Student: Which surface of the target does this nanobody cover?

Tutor: A helix face and a neighbouring strand of a cytotoxin from unclassified Candidatus Omnitrophota. All structures and binding outcomes here are computed, not measured.

Student: The target is: MIKRIILADPLKKKLKDKKALPQQVKEKFCWCIERLFENDNRPSLRNKKIQGTENYWEFSITMNYRCVYRKDQDTAFILEIGKHEDVF

The starting nanobody is: QVKLQESGGGLVQPGGSLRLSCASSVPVRSIITMGWYRQAPGKQRELVAGIMKDVFTMYADSVKGRFTISRDDAKNTVFLQMNSLTTEDTAVYYCNALRLRDNEISRYWGQGTQVTVSS

Backbone model:
């Protein structure tokens, strides 16, 4: 179970930028963080491990936006939010 | 450290109303989201309602149209107005908060307040 969530500095700057991400995406991201803390064996957030990686995961914020994070024990390092084609 | 104090729970008849309050030891404007979870006996804890800033809200489907979450920055308090209550709303209600400090998001919980809907 995730106990700590750390934002990478570039993402923190992107979230503060009024133009970098739609406001609706920023708001829904915060609700996804709520779900990430509630993560158990249930697929409520629809997490999936990124194929070909050791500890990288993704979840959908909206139909078009994805969040990539690295999971290390009980800590999630949130690395990037972007459009599906831009993140992969 | 954020401390959250719930109040306003109690016994009410079906169709009745209750208003829950959650006071925060820090300014609520410094908190990303505040919200309410509930846990009925033998069930998992579930999100009921959440609020970010004064206007962006989220509700569980089972409470949409009946419950309203709001925020009062001057009182450092979040409220949950619960109308048209049914016995299925009986649970312990927990306030929670997500706070970003530096680069870390931390979650905080209140102690819970009992809501009982019974005829």
């Amino acid at each position: 179970m995730i106990k700590r969530i750390i934002l990478a500095d570039p993402l923190k700057k992107k979230l503060k930028d009024k133009k970098a991400l739609p406001q609706q995406v920023k708001e829904k991201f915060c609700w996804c963080i709520e779900r990430l803390f509630e993560n158990d064996n249930r697929p409520s957030l629809r997490n999936k491990k990124i194929q070909g990686t050791e500890n990288y995961w993704e979840f959908s914020i909206t139909m078009n936006y994805r969040c990539v994070y690295r999971k290390d024990q009980d800590t999630a390092f949130i690395l990037e939010i972007g459009k599906h084609e831009d993140v992969f | 450290q954020v401390k959250l104090q719930e109040s306003g729970g109690g016994l009410v008849q079906p169709g009745g109303s209750l208003r829950l309050s959650c006071a925060s030891s820090v300014p609520v404007r410094s908190i990303i989201t505040m919200g309410w979870y509930r846990q009925a006996p033998g069930k998992q804890r579930e999100l009921v309602a959440g609020i970010m800033k004064d206007v962006f809200t989220m509700y569980a489907d089972s409470v949409k149209g009946r419950f309203t979450i709001s925020r009062d920055d001057a009182k450092n308090t979040v409220f949950l107005q619960m109308n048209s209550l049914t016995t299925e709303d009986t649970a312990v209600y927990y306030c929670n908060a997500l706070r970003l400090r530096d680069n870390e998001i931390s979650r905080y919980w209140g102690q819970g307040t009992q809501v009982t809907v019974s005829s």

Numbering is sequential along each chain. Substituted residues are always the binder's, and their contacts the target's.

The first variant has valine in place of both Ile32 and Phe56, isoleucine in place of Leu100 and proline in place of Arg107. The originals touch Cys30, Glu27, Leu7 and Phe37 respectively, and Arg107 salt-bridges Glu34 and Glu38. Claim: it binds better. Agree or disagree?

Tutor: Disagree; predicted binding is worse. No reliable pose emerges, so contacts cannot single out a cause. The start remains the incumbent, our best so far.

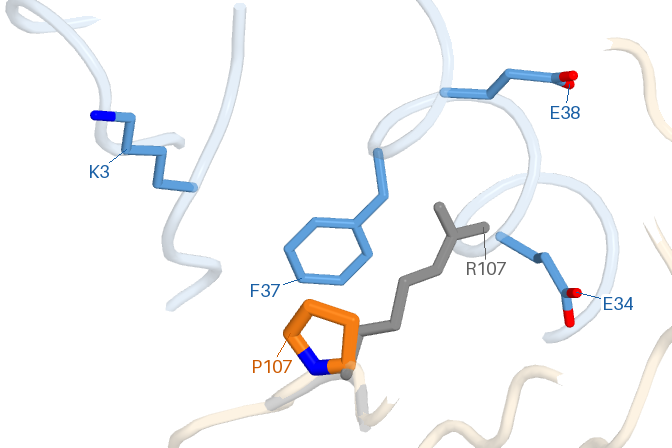
Proline in place of Arg107 near target Glu34 and Glu38, with old side chain gray, new orange and target blue. The close-ups each come from a single predicted structure, whose polar contacts are dashed; the text counts only contacts that most of the models share.

Student: Would you expect tryptophan in place of Phe56 and alanine in place of Leu98 to destabilise the complex? Phe56 meets Glu27; Leu98 meets Ile33, Glu34 and Phe37.

Tutor: Yes, that is predicted. Placement is uncertain, but alanine may leave a hydrophobic patch uncovered.

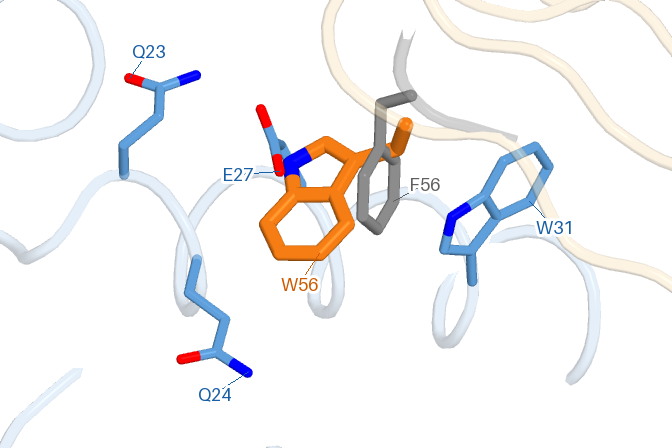
Tryptophan in place of Phe56, overlaid near target Glu27.

Student: Take lysine in place of Phe56, phenylalanine in place of Leu98, glutamate in place of Leu100 and serine in place of Ile105, which pairs backbones with Ile5 and touches Leu7, Ile33 and Phe37. Could these weaken binding?

Tutor: Yes, greatly, by prediction, leaving no dependable pose. Polar side chains probably suit that greasy patch poorly.

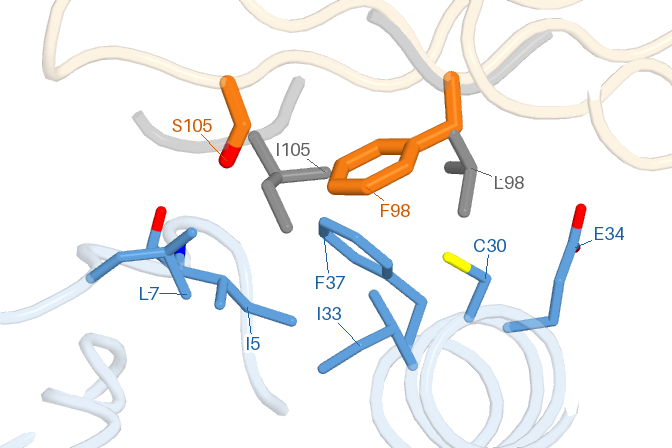
Serine at 105 and phenylalanine at 98, overlaid near target Ile33 and Phe37.

Student: Consider serine in place of both Thr33 and Met52, tyrosine in place of Phe56 and asparagine in place of Met58. The originals line the helix at Glu27, Cys30, Trp31 and Glu34. Should these enter affinity maturation?

Tutor: Yes; predicted binding rises sharply, making this the incumbent. Ser33, Ser52 and Asn58 lie against target Trp31, Ser33 keeps the Glu34 hydrogen bond, and Tyr56 adds one to Gln23. Binder Glu46 also gains a salt bridge to Arg42. Smaller polar residues may fit the helix better, though the credit is shared.

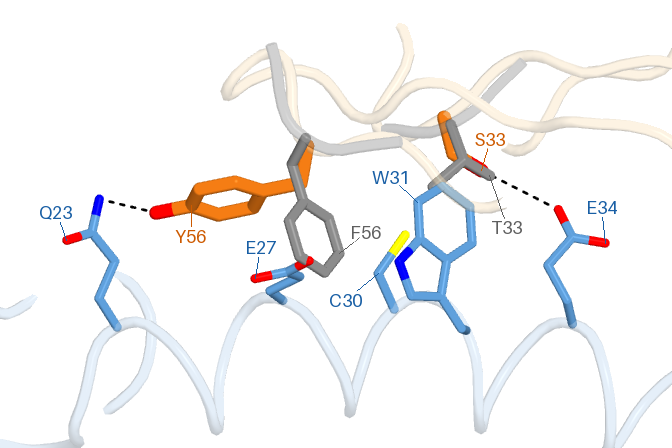
Serine at 33 and tyrosine at 56, near target Gln23, Trp31 and Glu34.

Student: What's the outcome of phenylalanine in place of both Ile51 and Arg107, with tyrosine in place of Asn103? Ile51 grazes Trp31, Arg107 bridges two glutamates, and Asn103 hydrogen-bonds Leu7, Asp9 and Lys12.

Tutor: A large predicted reduction, without a settled pose. The aromatic rings plausibly disrupt both polar networks.

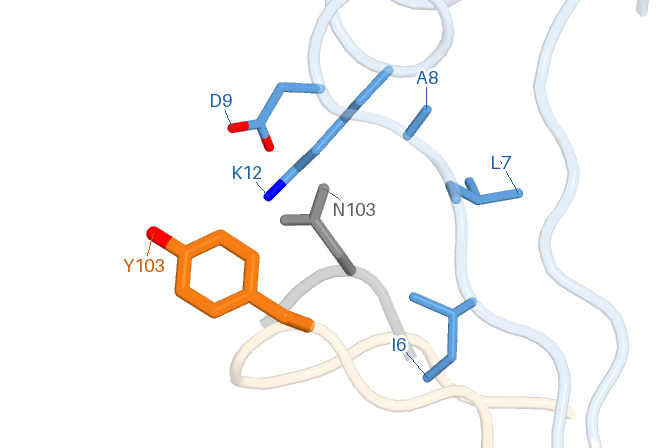
Tyrosine in place of Asn103, overlaid near target Leu7, Asp9 and Lys12.

Student: Is binding gained or reduced with leucine in place of Ile51, arginine in place of Tyr56 and aspartate in place of Leu98? Tyr56 contacts Gln23 and Glu27; Leu98, Glu34 and Phe37.

Tutor: Much reduced in the prediction, with placement unresolved. Target Glu34 may repel the aspartate.

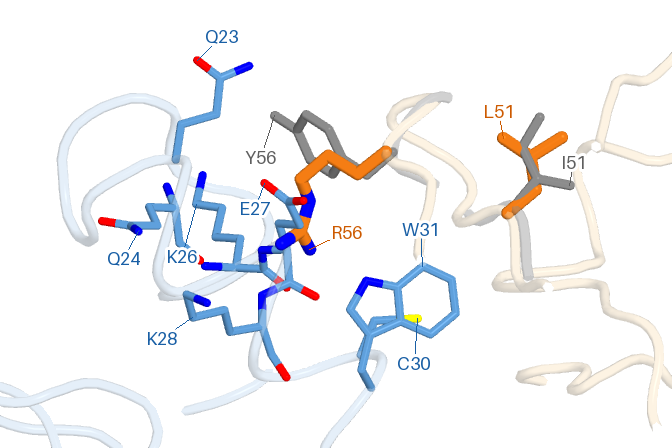
Arginine at 56 and leucine at 51, overlaid near target Glu27 and Trp31.

Student: Now proline in place of Ser52, aspartate in place of Asn58 and histidine in place of Leu100. The first two positions touch Trp31, the third Leu7. Claim: this variant binds better.

Tutor: Disagree; it is predicted far worse and finds no clear pose. Proline might distort CDR2, and histidine might cover Leu7 poorly.

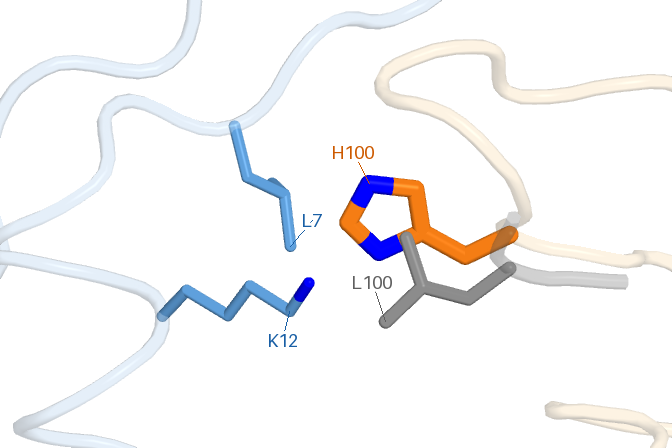
Histidine in place of Leu100, overlaid near target Leu7.

Student: Would serine in place of Tyr56, phenylalanine in place of Glu104 and isoleucine in place of Arg107 destabilise the complex? Their present partners include Gln23, Arg4 and Glu38 respectively.

Tutor: Yes, severely, as modelled. The geometry is unclear, but losing salt bridges and tyrosine packing together could be costly.

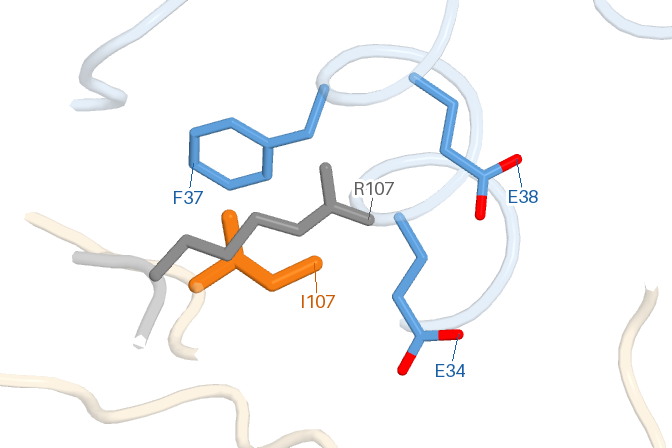
Isoleucine in place of Arg107, near target Phe37 and Glu38.

Student: Could leucine in place of both Ser33 and Gly50, with aspartate in place of Leu98, weaken binding? These positions adjoin Trp31 or Glu34.

Tutor: Yes, a steep loss is predicted, with no trustworthy pose. Leucines may crowd the tryptophan, and aspartate again approaches an acid.

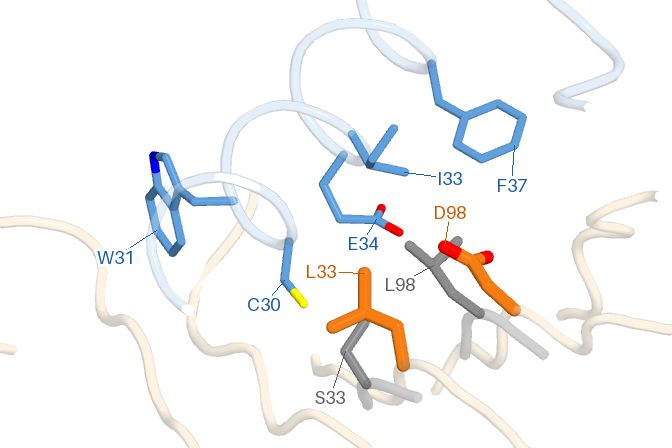
Leucine at 33 and aspartate at 98, near target Trp31 and Glu34.

Student: Should tyrosine in place of Ser33 and proline in place of Leu98, both Glu34 contacts, go forward?

Tutor: No; they undermine predicted binding. Tyr33 rests against target Cys30, Trp31 and Glu34 without serine's hydrogen bond, while Pro98 loses Phe37. The binder shifts, gaining contacts with Glu27 but breaking its Arg45 salt bridge to Glu38. Tyrosine's bulk may contribute to that displacement.

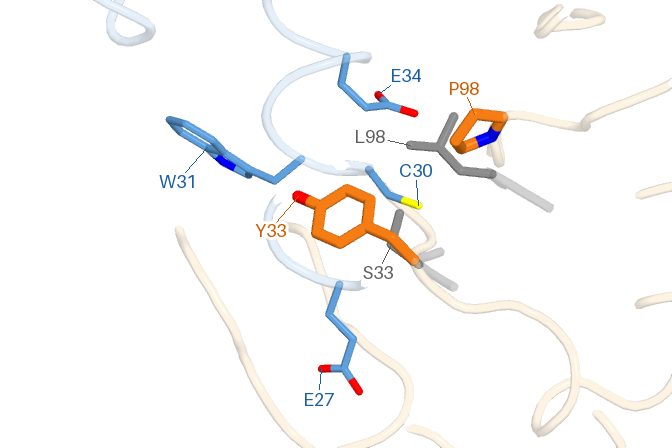
Tyrosine at 33 and proline at 98 near target Trp31 and Glu34, with the old binder overlaid.

Student: What follows from isoleucine in place of Leu98 and leucine in place of Arg107? Both originals contact Glu34 and Phe37.

Tutor: A large computed reduction, and no convincing pose. Position 98 may be sensitive to branching, though arginine's charge disappears too.

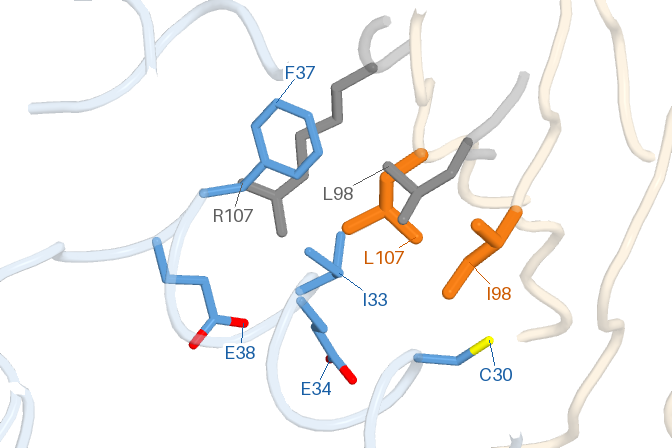
Leucine at 107 and isoleucine at 98, near target Glu34 and Phe37.

Student: Is binding gained or reduced with proline in place of Tyr56, which touches Gln23 and Glu27, and serine in place of Asn96, which brushes Glu34?

Tutor: Predicted binding falls heavily. With the pose undetermined, I can only suspect lost aromatic packing or a strained backbone.

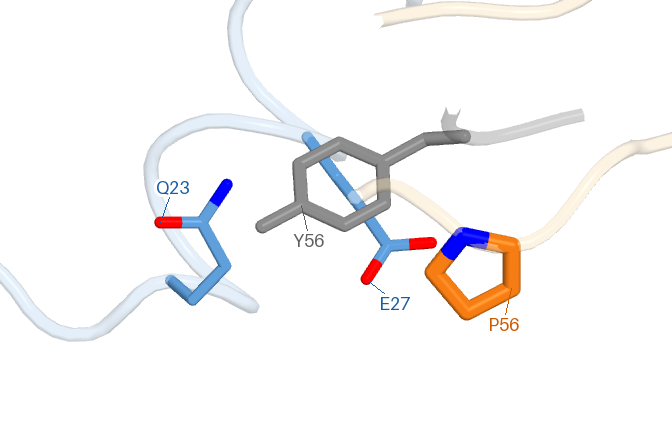
Proline in place of Tyr56, near target Gln23 and Glu27.

Student: Take glycine in place of both Asp54 and Asp102, neither steadily touching the target. Claim: this binds better.

Tutor: Agree; it is predicted better and becomes the incumbent. Gly102's backbone hydrogen-bonds Lys12, and Gly54 skims Glu27. Binder Leu47 reaches Trp31 and Glu34, and Ser52 trades Trp31 for a Glu27 hydrogen bond, although Tyr56 loses its bond to Gln23. Flexibility or reduced negative charge may help the loops settle.

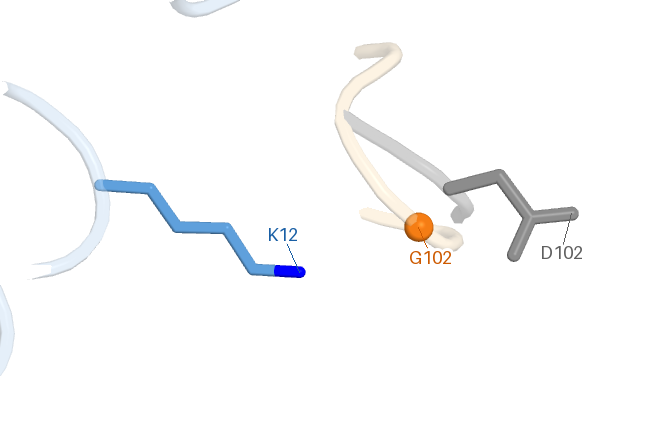
Glycine in place of Asp102, near target Lys12.

Student: Would alanine in place of Gly54, tyrosine in place of Leu100, isoleucine in place of Glu104 and phenylalanine in place of Ile105 destabilise the complex? Gly54 borders Glu27; the others cover the strand from Arg4 to Leu7.

Tutor: Yes, major destabilisation is expected. No pose is secure, but the rings may be too bulky here.

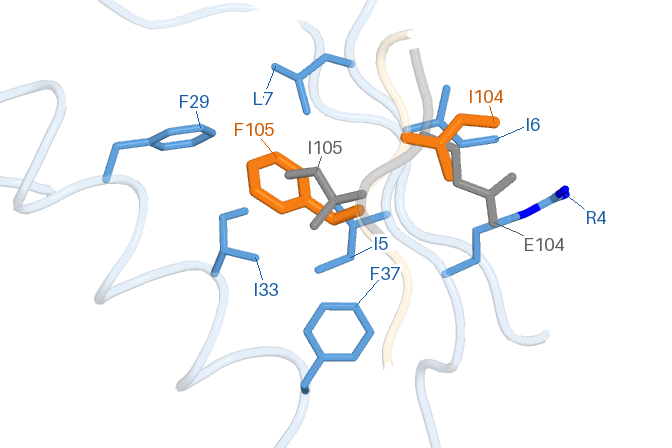
Phenylalanine at 105 and isoleucine at 104, near target Arg4, Ile5 and Leu7.

Student: Could valine in place of Glu104, leucine in place of Ser106 and proline in place of Arg107 weaken binding? Glu104 salt-bridges Arg4, Ser106 lacks a steady partner, and Arg107 contacts Phe37 and Glu38.

Tutor: Unlikely; predicted binding strengthens, giving a new incumbent. Val104 only grazes the strand, Leu106 lies against Arg4, and Pro107 keeps Phe37. Binder Leu47 gains Arg35, while Arg45 and Glu46 lose their salt bridges. New packing may outweigh the lost charge pairs. Pro107 also appears in the first, poorer variant, so context probably matters.

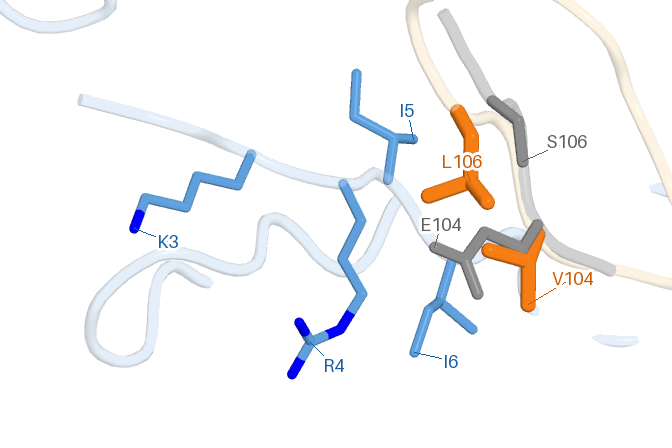
Valine at 104 and leucine at 106, near target Arg4 and Ile6.

Student: Should we advance threonine in place of Ile32, aspartate in place of Asn58, arginine in place of Leu106 and valine in place of Pro107? Ile32 brushes Cys30, Asn58 contacts Lys28 and Trp31, and the others touch Arg4 and Phe37.

Tutor: No; modelled binding drops sharply, without a credible pose. Target Arg4 might repel the new arginine.

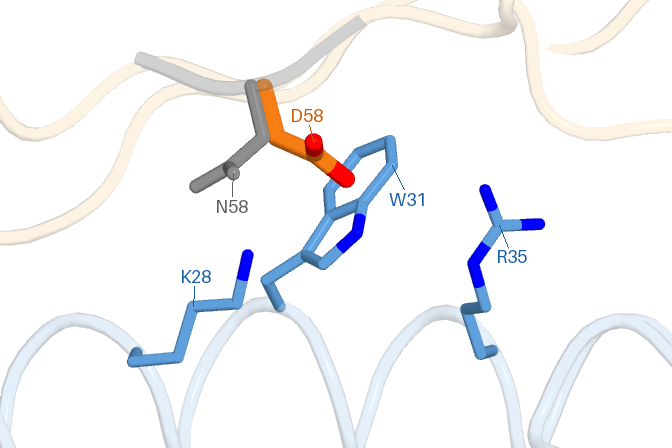
Aspartate in place of Asn58, overlaid near target Lys28 and Trp31.

Student: What's the outcome of serine in place of Arg29, phenylalanine in place of Ile32 and aspartate in place of Arg99? Only Ile32 makes contact, lightly, at Cys30.

Tutor: No meaningful predicted shift, so the incumbent stays. Phe32 nestles against target Phe29, Cys30 and Ile33, while the other two remain unengaged. The contacts don't explain why extra packing brings nothing.

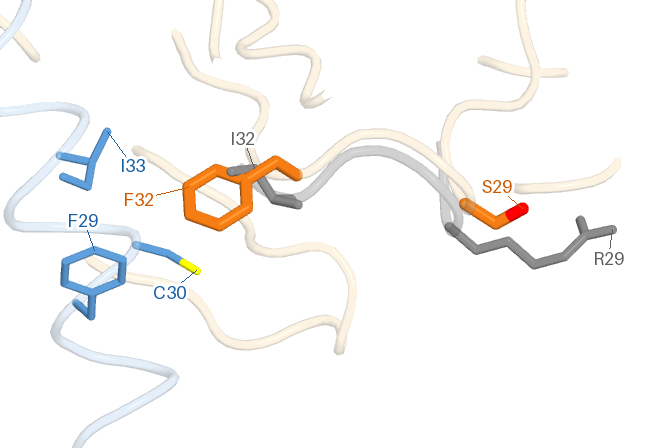
Phenylalanine at 32 and serine at 29, with target Phe29, Cys30 and Ile33.

Student: Which design is best overall?

Tutor: It carries Ser33, Ser52, Gly54, Tyr56, Asn58, Gly102, Val104, Leu106 and Pro107, and is predicted to bind far better than the start: QVKLQESGGGLVQPGGSLRLSCASSVPVRSIISMGWYRQAPGKQRELVAGISKGVYTNYADSVKGRFTISRDDAKNTVFLQMNSLTTEDTAVYYCNALRLRGNVILPYWGQGTQVTVSS

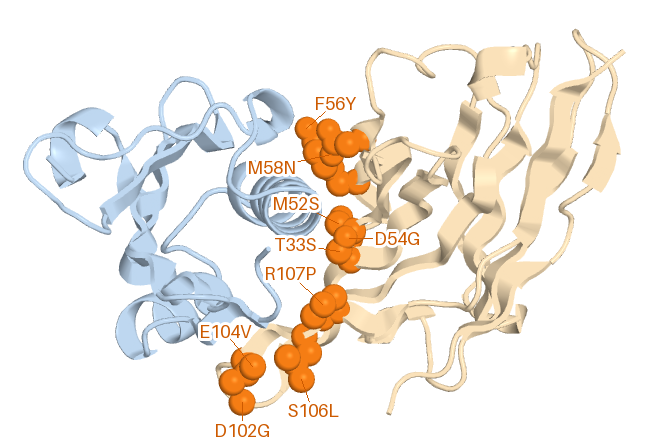
The final complex, target pale blue and binder pale orange, with substituted side chains as orange spheres.

Student: What does this target want from a binder?

Tutor: Along the target helix, the predictions favor small polar binder residues at 33, 52 and 58, hydrogen-bonding Glu34, Glu27 and Lys28, supported by binder Tyr56 and framework Tyr37 and Leu47. In CDR3, they favor aliphatic Leu98, Leu100 and Ile105 over the target's hydrophobic patch, Asn103 and Ile105 pairing with its strand, and Leu106 and Pro107 covering its Arg4 and Phe37. Glycines suit binder positions 54 and 102.

They disfavor bulk at 33, aspartate at 58, and replacing Leu98, Leu100, Asn103 or Ile105. Because the substitutions always come in groups, each preference remains an inference.